Designing a minibinder against NADH-quinone oxidoreductase subunit C

A tryptophan set between prolines in a loop marks this site on NADH-quinone oxidoreductase subunit C from Clostridia. Nearby lie a short helical stretch and strands bearing arginines and nonpolar side chains. All structures and binding effects described here are computed, and none is measured.

Target sequence: MEREYKNSDVKLKESLESAFGEKVKVENTRPHRLFVTVSRDDALEVVKFLNEKHGLTYVSTITGLDAEDHYEVIYHFLIENTSLSVRAVIPKEDKPWVDSIVHIIPGADLYEREIKDLLGIYPKGHPNPSRQTLPDDWPEDEYPLRKDWPAKERGIR

Starting binder: MEELFELLTDDDVTAEELVEEAKKYLSESNIDFLENQIEAFKKDDEADSYEQMLFQQRIKTYIIIFLYHN

Folding the sequences together gives this model.
């Protein structure tokens, strides 16, 4: 089966480690399942590499997470029979951000806007990062999936 | 609804607990979708604790989408 795939999980792991060295942590947690951990600053380059060298074109979903001491944006990709998640680690700062991957993977468009709405992580380079998920009158600086959001002190409609 | 949104930022909440509270606000079809997602995820015996947390985060995200996309 794996001889029928040009981009098996083993080959993807070796390719990423060879190309990025210490910038990535690649974990093959079980057959056909990869997690790639990378700094926010290097995430776009990893996505470009996967697109150019390994035919990445499809994103299943993107998850935003408040991990208390940092934020994460996790891209859930599929390359042939391998489920590959890229976990971009984002420091908690006043204006957290990640580079948009929309120009490489157009399917990321609405997910990046969703994450901006719900967690306040700005997709730099997104062509239209307008409000998508929350109602227009939701306060601009309030993000309901952040752990510091005081639900009891806010009106919720 | 304040109680629902407090659960959305609670790391210890289960997907089942989230959906039970969401029943007060979401349609039967939205609840059926969420319950089907939970049932399908439970069949994945190999998911580690991080993947379980990501799944819970997906459920939280779906709940917000369903609240505001009528």
């Amino acid at each position: 089966m794996e001889r029928e795939y040009k981009n098996s999980d083993v080959k993807l792991k070796e390719s990423l480690e060879s190309a990025f060295g210490e910038k990535v942590k690649v974990e093959n947690t079980r057959p056909h399942r990869l997690f790639v951990t990378v700094s926010r600053d290097d995430a776009l380059e990893v996505v470009k590499f996967l697109n150019e060298k390994h035919g990445l074109t499809y994103v299943s979903t993107i998850t935003g997470l408040d991990a208390e001491d940092h934020y994460e944006v996790i891209y859930h990709f599929l390359i042939e029979n391998t489920s590959l998640s890229v976990r971009a680690v984002i420091p908690k700062e006043d204006k957290p951000w990640v580079d948009s991957i929309v120009h490489i993977i157009p399917g990321a468009d609405l997910y990046e806007r969703e994450i901006k709405d719900l967690l306040g992580i700005y997709p730099k380079g997104h062509p239209n990062p307008s409000r998508q998920t929350l109602p227009d009158d939701w306060p601009e600086d309030e993000y309901p999936l952040r752990k510091d959001w005081p639900a009891k002190e806010r009106g919720i409609r | 609804m304040e109680e629902l949104f407090e659960l959305l930022t609670d790391d210890d909440v289960t997907a089942e607990e989230l959906v039970e509270e969401a029943k007060k606000y979401l349609s039967e079809s939205n609840i059926d979708f969420l319950e089907n997602q939970i049932e399908a995820f439970k069949k994945d015996d190999e998911a580690d604790s991080y993947e379980q947390m990501l799944f819970q985060q997906r459920i939280k995200t779906y709940i917000i989408i369903f609240l505001y996309h009528n």

The 70-residue binder meets the target mainly through its first and fourth helices. Mutations always refer to the binder. Each mutant is built on and compared with the current lead, initially the starting design.

1. What comes of Phe5Trp/Ile65Phe, when Phe5 lies against target Trp138, Pro144, Trp149 and Ile156, and Ile65 only grazes target Glu114 and Thr133? Result: computed binding goes up, and this mutant becomes the current lead. Trp5 keeps the same partners, while Phe65 settles against target Thr133. Larger rings probably cover the loop better, though either mutation could be responsible.

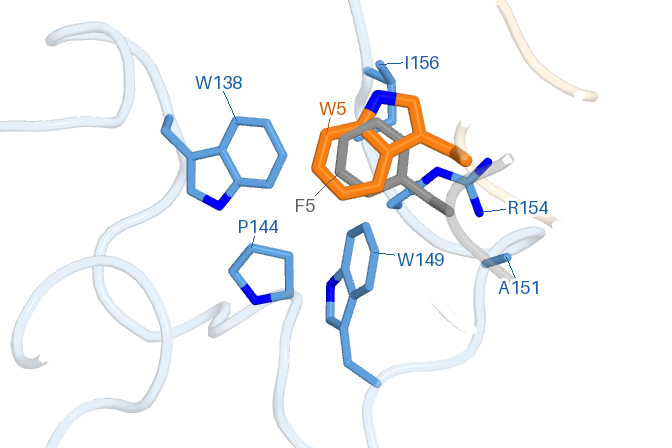
Phe5Trp near target Trp138, Pro144 and Trp149, with the old side chain gray, the new one orange and target residues blue. These views use one predicted model apiece and draw its polar contacts as dashes; some don't hold up in repeat predictions, and the text doesn't count them.

2. Tyr50, on the fourth helix, touches target Phe35 and hydrogen bonds to target Glu72 and Arg87, while Ile64 contacts target Leu118 and Leu145. How does Tyr50Phe/Ile64Ser fare? Result: it ranks far worse, with no reliable placement on the target. Phenylalanine lacks the bonding hydroxyl and serine offers the leucines little nonpolar surface, so both may contribute.

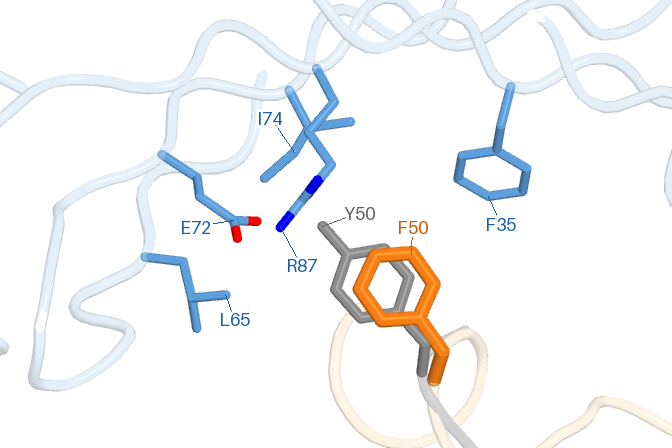
Tyr50Phe overlaid on the earlier pose, near target Phe35, Glu72 and Arg87.

3. What happens with Glu51Ala/Tyr68His, given that Glu51 forms salt bridges with target Arg30 and Arg33, and Tyr68 rests on target Pro135 and Trp138? Result: predicted affinity is much lower, and the binding geometry is uncertain. Alanine cannot pair with arginines, and histidine's smaller, more polar ring may suit the loop poorly.

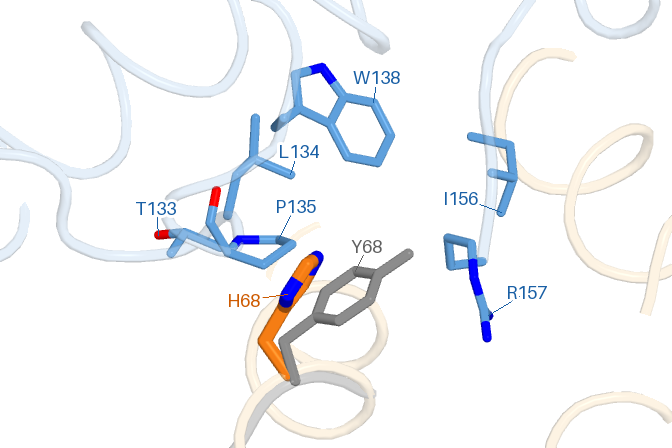
Tyr68His overlaid on the earlier pose, near target Pro135 and Trp138.

4. Glu6, on the first helix, brushes target Arg154, and Ile64 sits against target Leu118 and Leu145. What does Glu6Lys/Ile64Arg do? Result: it scores far below the current lead and finds no dependable pose. Placing a charge among leucines is the likelier cost, although lysine might also repel the target arginine.

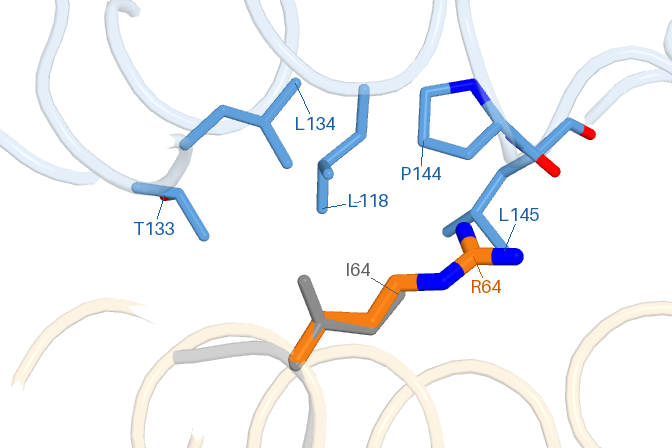
Ile64Arg overlaid on the earlier pose, near target Leu118 and Leu145.

5. How does Leu8His/Gln57Thr compare, where Leu8 hardly reaches target Leu145, and Gln57 touches target Thr63 and hydrogen bonds to the target Gly64 backbone? Result: it ranks about the same and is not kept. Thr57 retains the contact but loses the bond, while His8 bonds to the target Pro144 backbone and meets target Trp149. Gain and loss may cancel.

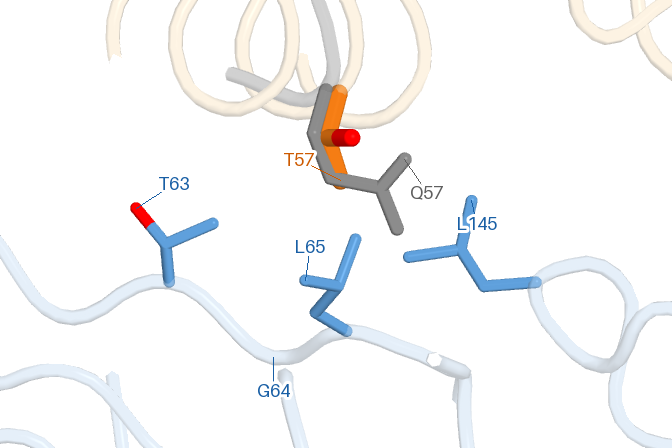
Gln57Thr near target Thr63, Gly64 and Leu65.

6. Loop residue Glu46 makes a salt bridge with target Arg30, and Tyr68 lies on target Pro135 and Trp138. What follows from Glu46Asp/Tyr68Ile? Result: computed binding goes down sharply. The shorter Asp46 touches target Arg30 without the bridge, and Ile68 contacts target Thr133, Leu134 and Pro135 but misses Trp138. Lost reach at either position could explain the drop.

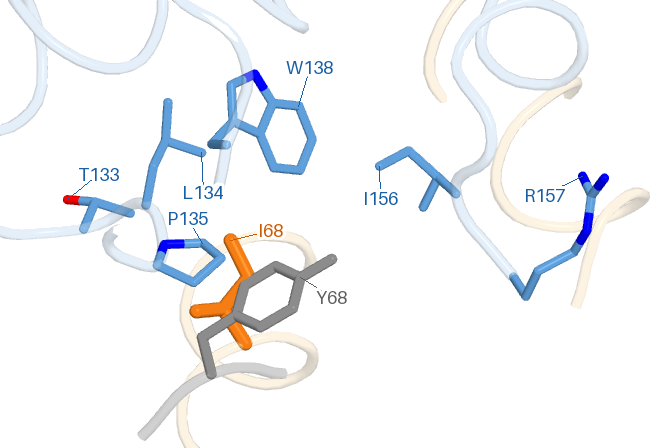
Tyr68Ile near target Thr133, Leu134, Pro135 and Trp138.

7. What is the effect of Trp5Met/Tyr50His, with Trp5 nestled among target Trp138, Pro144 and Trp149, and Tyr50 bonded to target Glu72 and Arg87? Result: the pair is computed to be strongly unfavorable. Met5 loses target Trp138 and Pro144, and His50 keeps only target Phe35. Methionine lacks a broad flat face, and histidine is probably too short to reach the charged pair.

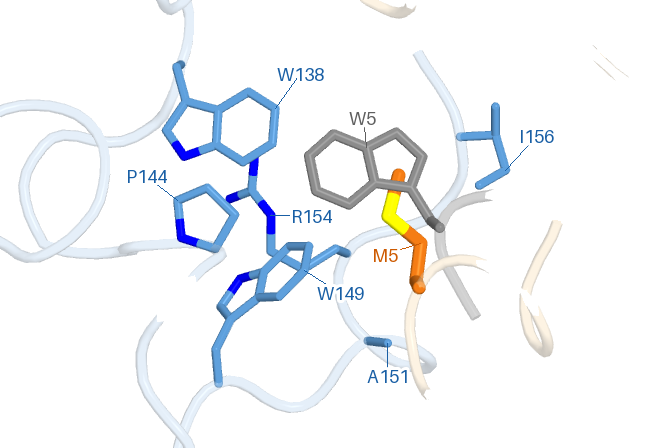
Trp5Met near target Trp138, Pro144 and Trp149.

8. Tyr50 spans target Phe35, Glu72 and Arg87, while Phe65 leans on target Thr133. Where does Tyr50Leu/Phe65Met rank? Result: it ranks far worse, and its position on the target is unresolved. Both rings are gone, and leucine cannot hydrogen bond through its side chain, which plausibly adds to the cost.

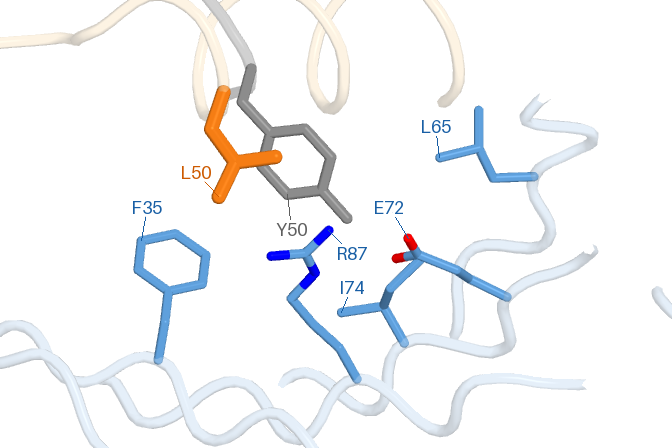
Tyr50Leu near target Phe35, Glu72 and Arg87.

9. What does Leu8Tyr/Phe65Glu bring, when Leu8 skims target Leu145 and Phe65 contacts target Thr133? Result: predicted affinity is lower. Tyr8 gains firmer contact with target Leu145, but Glu65 sits near the negative target Glu114, and Trp5 slips off target Trp138 and Pro144. Repulsion and lost packing probably outweigh the gain.

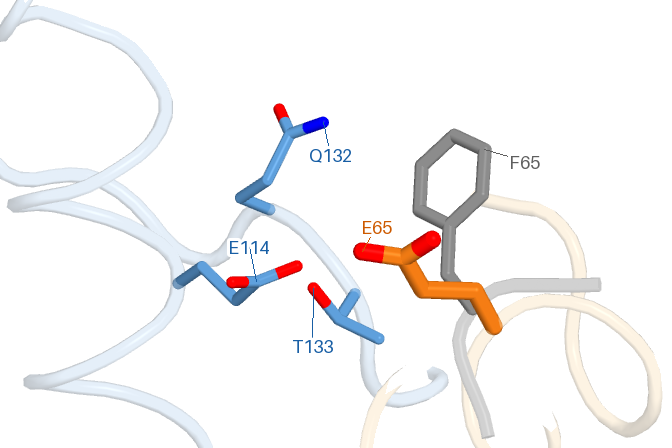
Phe65Glu near target Glu114, Gln132 and Thr133.

10. On the fourth helix, Met53 touches target Leu65, and Thr61 presses against target Glu114 and Leu118. How does Met53Leu/Thr61Ala perform? Result: it scores above the current lead and replaces it. Leu53 keeps its partner, while Ala61 makes only faint contact. Elsewhere, Leu54 gains target Thr63 as Gln57 leaves it, Arg58 reaches target Tyr111, and Thr9 hydrogen bonds to target Arg154. The smaller alanine may let the helix seat better, but its effect cannot be separated from leucine's.

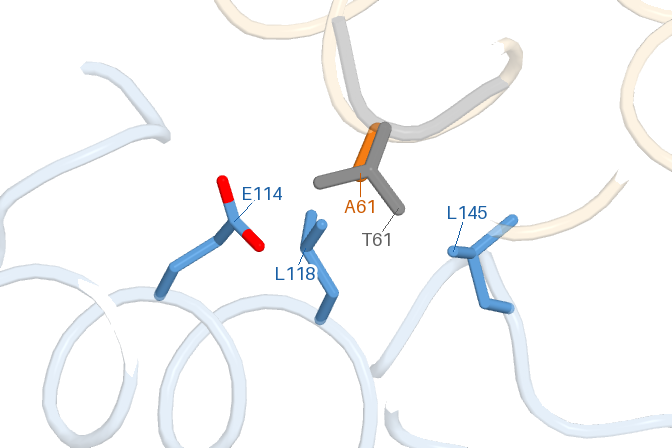
Thr61Ala near target Glu114, Leu118 and Leu145.

11. What about Tyr50Trp/Leu54Met, where Tyr50 bonds to target Glu72 and Arg87, and Leu54 fits against target Thr63 and Ile74? Result: computed binding goes down steeply. Trp50 touches both charged residues without hydrogen bonding, Met54 trades target Thr63 for Phe35 and His76, and Gln57 loses its backbone bond. Extra bulk apparently cannot replace well-placed polar contacts.

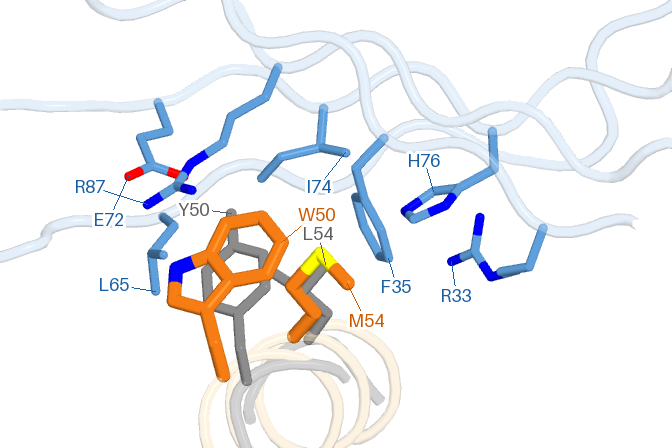
Tyr50Trp/Leu54Met near target Phe35, Glu72, Ile74 and Arg87.

12. Glu46 now simply touches target Arg30. Arg58 hydrogen bonds to target Thr61 and the Ile62 backbone, contacts target Tyr111 and forms a salt bridge with target Glu114. What does Glu46Arg/Arg58His change? Result: this mutant ranks worse. Arg46 brings positive charge beside target Arg30, and His58 merely touches target Thr61. Both repulsion and the lost polar bonds are plausible causes.

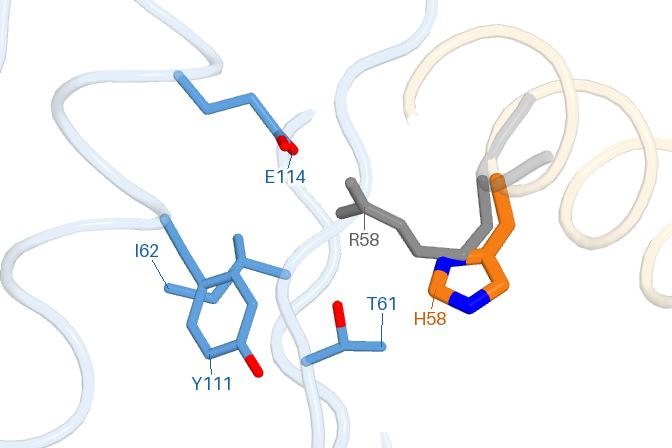
Arg58His near target Thr61, Ile62, Tyr111 and Glu114.

13. How does Asn36Gly/Arg58Lys do, given that Asn36, on the third helix, has no lasting target contact, while Arg58 engages target Thr61, Ile62, Tyr111 and Glu114? Result: predicted affinity is essentially unchanged, and the current lead stays. Gly36 remains off the interface. Lys58 loses target Tyr111 but keeps the hydrogen bonds and salt bridge, suggesting that a long, positive side chain suffices.

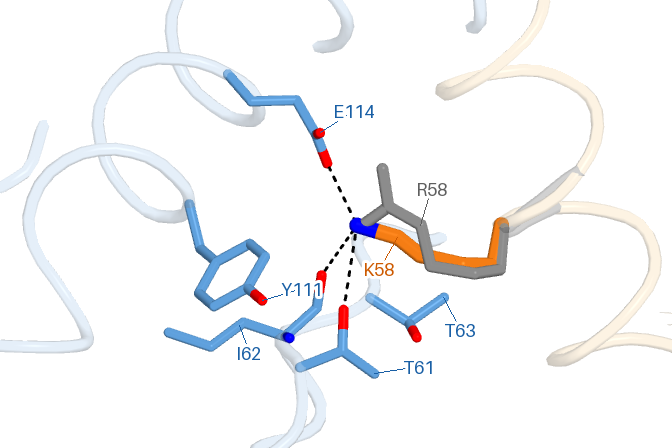
Arg58Lys near target Thr61, Ile62, Tyr111 and Glu114.

14. Ser29, also on the third helix, makes no regular target contact, whereas Arg58 pairs with target Glu114. What comes of Ser29Lys/Arg58Lys? Result: it scores level with the current lead and is set aside. Lys29 finds no partner, and Lys58 again preserves the polar bonds, which likely explains the tie.

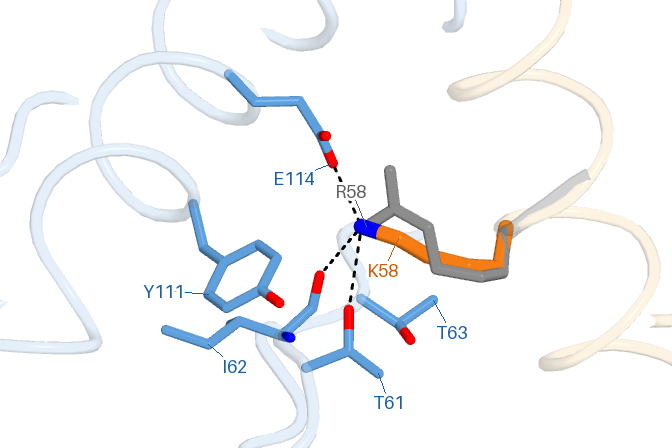
Arg58Lys beside target Thr61, Ile62 and Glu114.

15. And what of Lys42Gly/Arg58Lys, with Lys42 clear of the target and Arg58 bonded to target Thr61, Ile62 and Glu114? Result: computed binding holds about steady, so the current lead remains. Gly42 gains no contact, and Lys58 keeps those bonds. Arginine's contact with target Tyr111 appears dispensable.

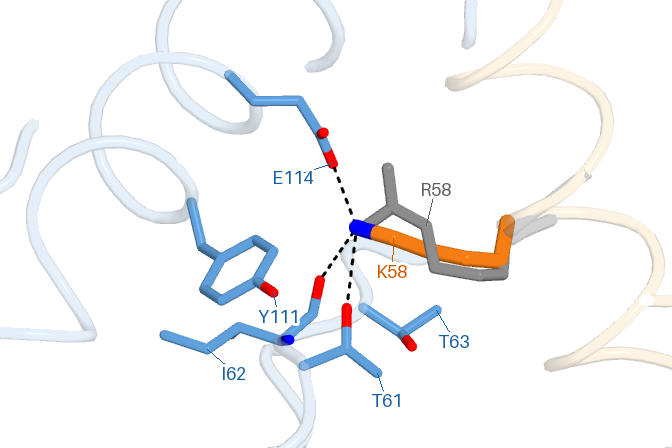
Arg58Lys among target Thr61, Ile62, Thr63 and Glu114.

16. Loop residue Asp44 forms a salt bridge with target Arg30, as Glu51 does with target Arg30 and Arg33. How does Asp44Asn/Glu51Ala fare? Result: it is computed to be highly unfavorable, with no trustworthy bound arrangement. The target arginines probably need negative partners. Both mutants containing Glu51Ala fall heavily, though neither isolates it.

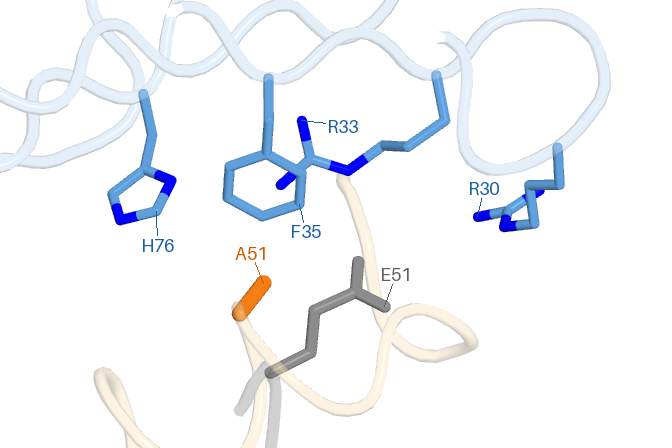
Glu51Ala near target Arg30, Arg33 and Phe35.

17. What happens with Ile64Val/Phe65Val, when Ile64 contacts target Leu118, Thr133 and Leu145, and Phe65 covers target Gln132 and Thr133? Result: predicted affinity is far lower. Val64 retains only target Leu118, and Val65 scarcely reaches the surface. The valines seem too small to fill this patch, and they also favor helices only weakly.

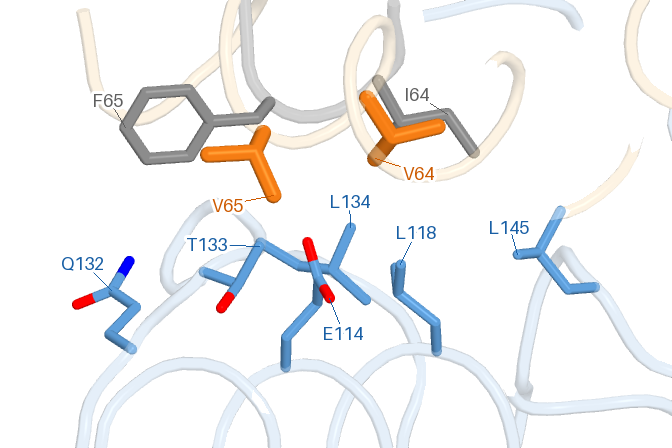
Ile64Val/Phe65Val near target Leu118, Gln132, Thr133 and Leu145.

18. Leu8 sits at the fringe of target Leu145, and Leu54 rests against target Thr63 and Ile74. What does Leu8Glu/Leu54Lys do? Result: it scores far below the current lead, and no convincing complex emerges. Both mutations put charge beside nonpolar surfaces, which is probably costlier at the more closely packed position 54.

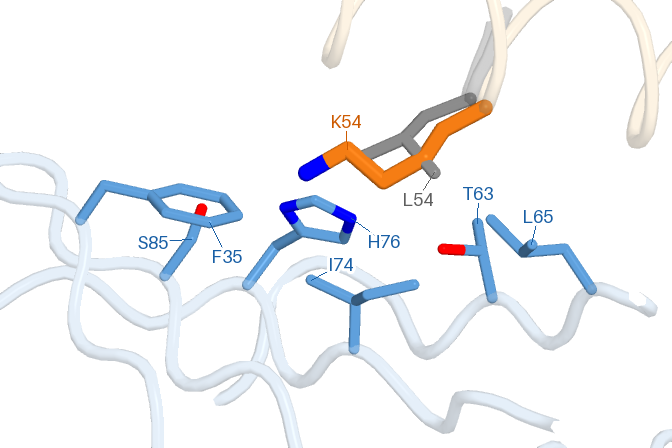
Leu54Lys near target Phe35, Thr63, Ile74 and His76.

The best design is mutant 10, carrying Phe5Trp/Met53Leu/Thr61Ala/Ile65Phe. It ranks far better than the start, and its interface is predicted with confidence.

Final binder: MEELWELLTDDDVTAEELVEEAKKYLSESNIDFLENQIEAFKKDDEADSYEQLLFQQRIKAYIIFFLYHN

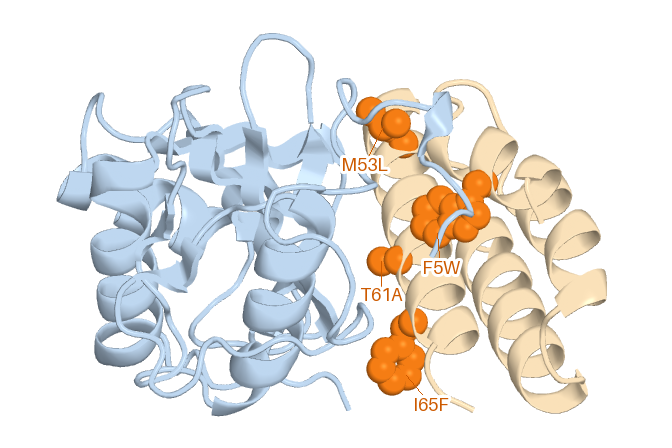
The final complex, with the target pale blue, the binder pale orange and the side chains that differ from the start as orange spheres.

Since every mutant carries paired mutations, preferences at single positions are inferences. Along the target's strands, the predictions favor binder Tyr50, whose hydroxyl can bond to target Glu72 and Arg87, and acidic residues at 44 and 51 facing target Arg30 and Arg33. Leucines at 53 and 54 suit target Leu65 and Ile74. Near target Glu114, arginine or lysine serves at binder position 58, and a small alanine fits at 61.

Around target Trp138 and its loop, the predictions favor large aromatic side chains at binder positions 5, 65 and 68, with Ile64 against target Leu118 and Leu145. They argue against replacing Tyr50, shrinking these nonpolar residues, burying charge at 54 or 64, and placing like charges beside target Arg30 or Glu114.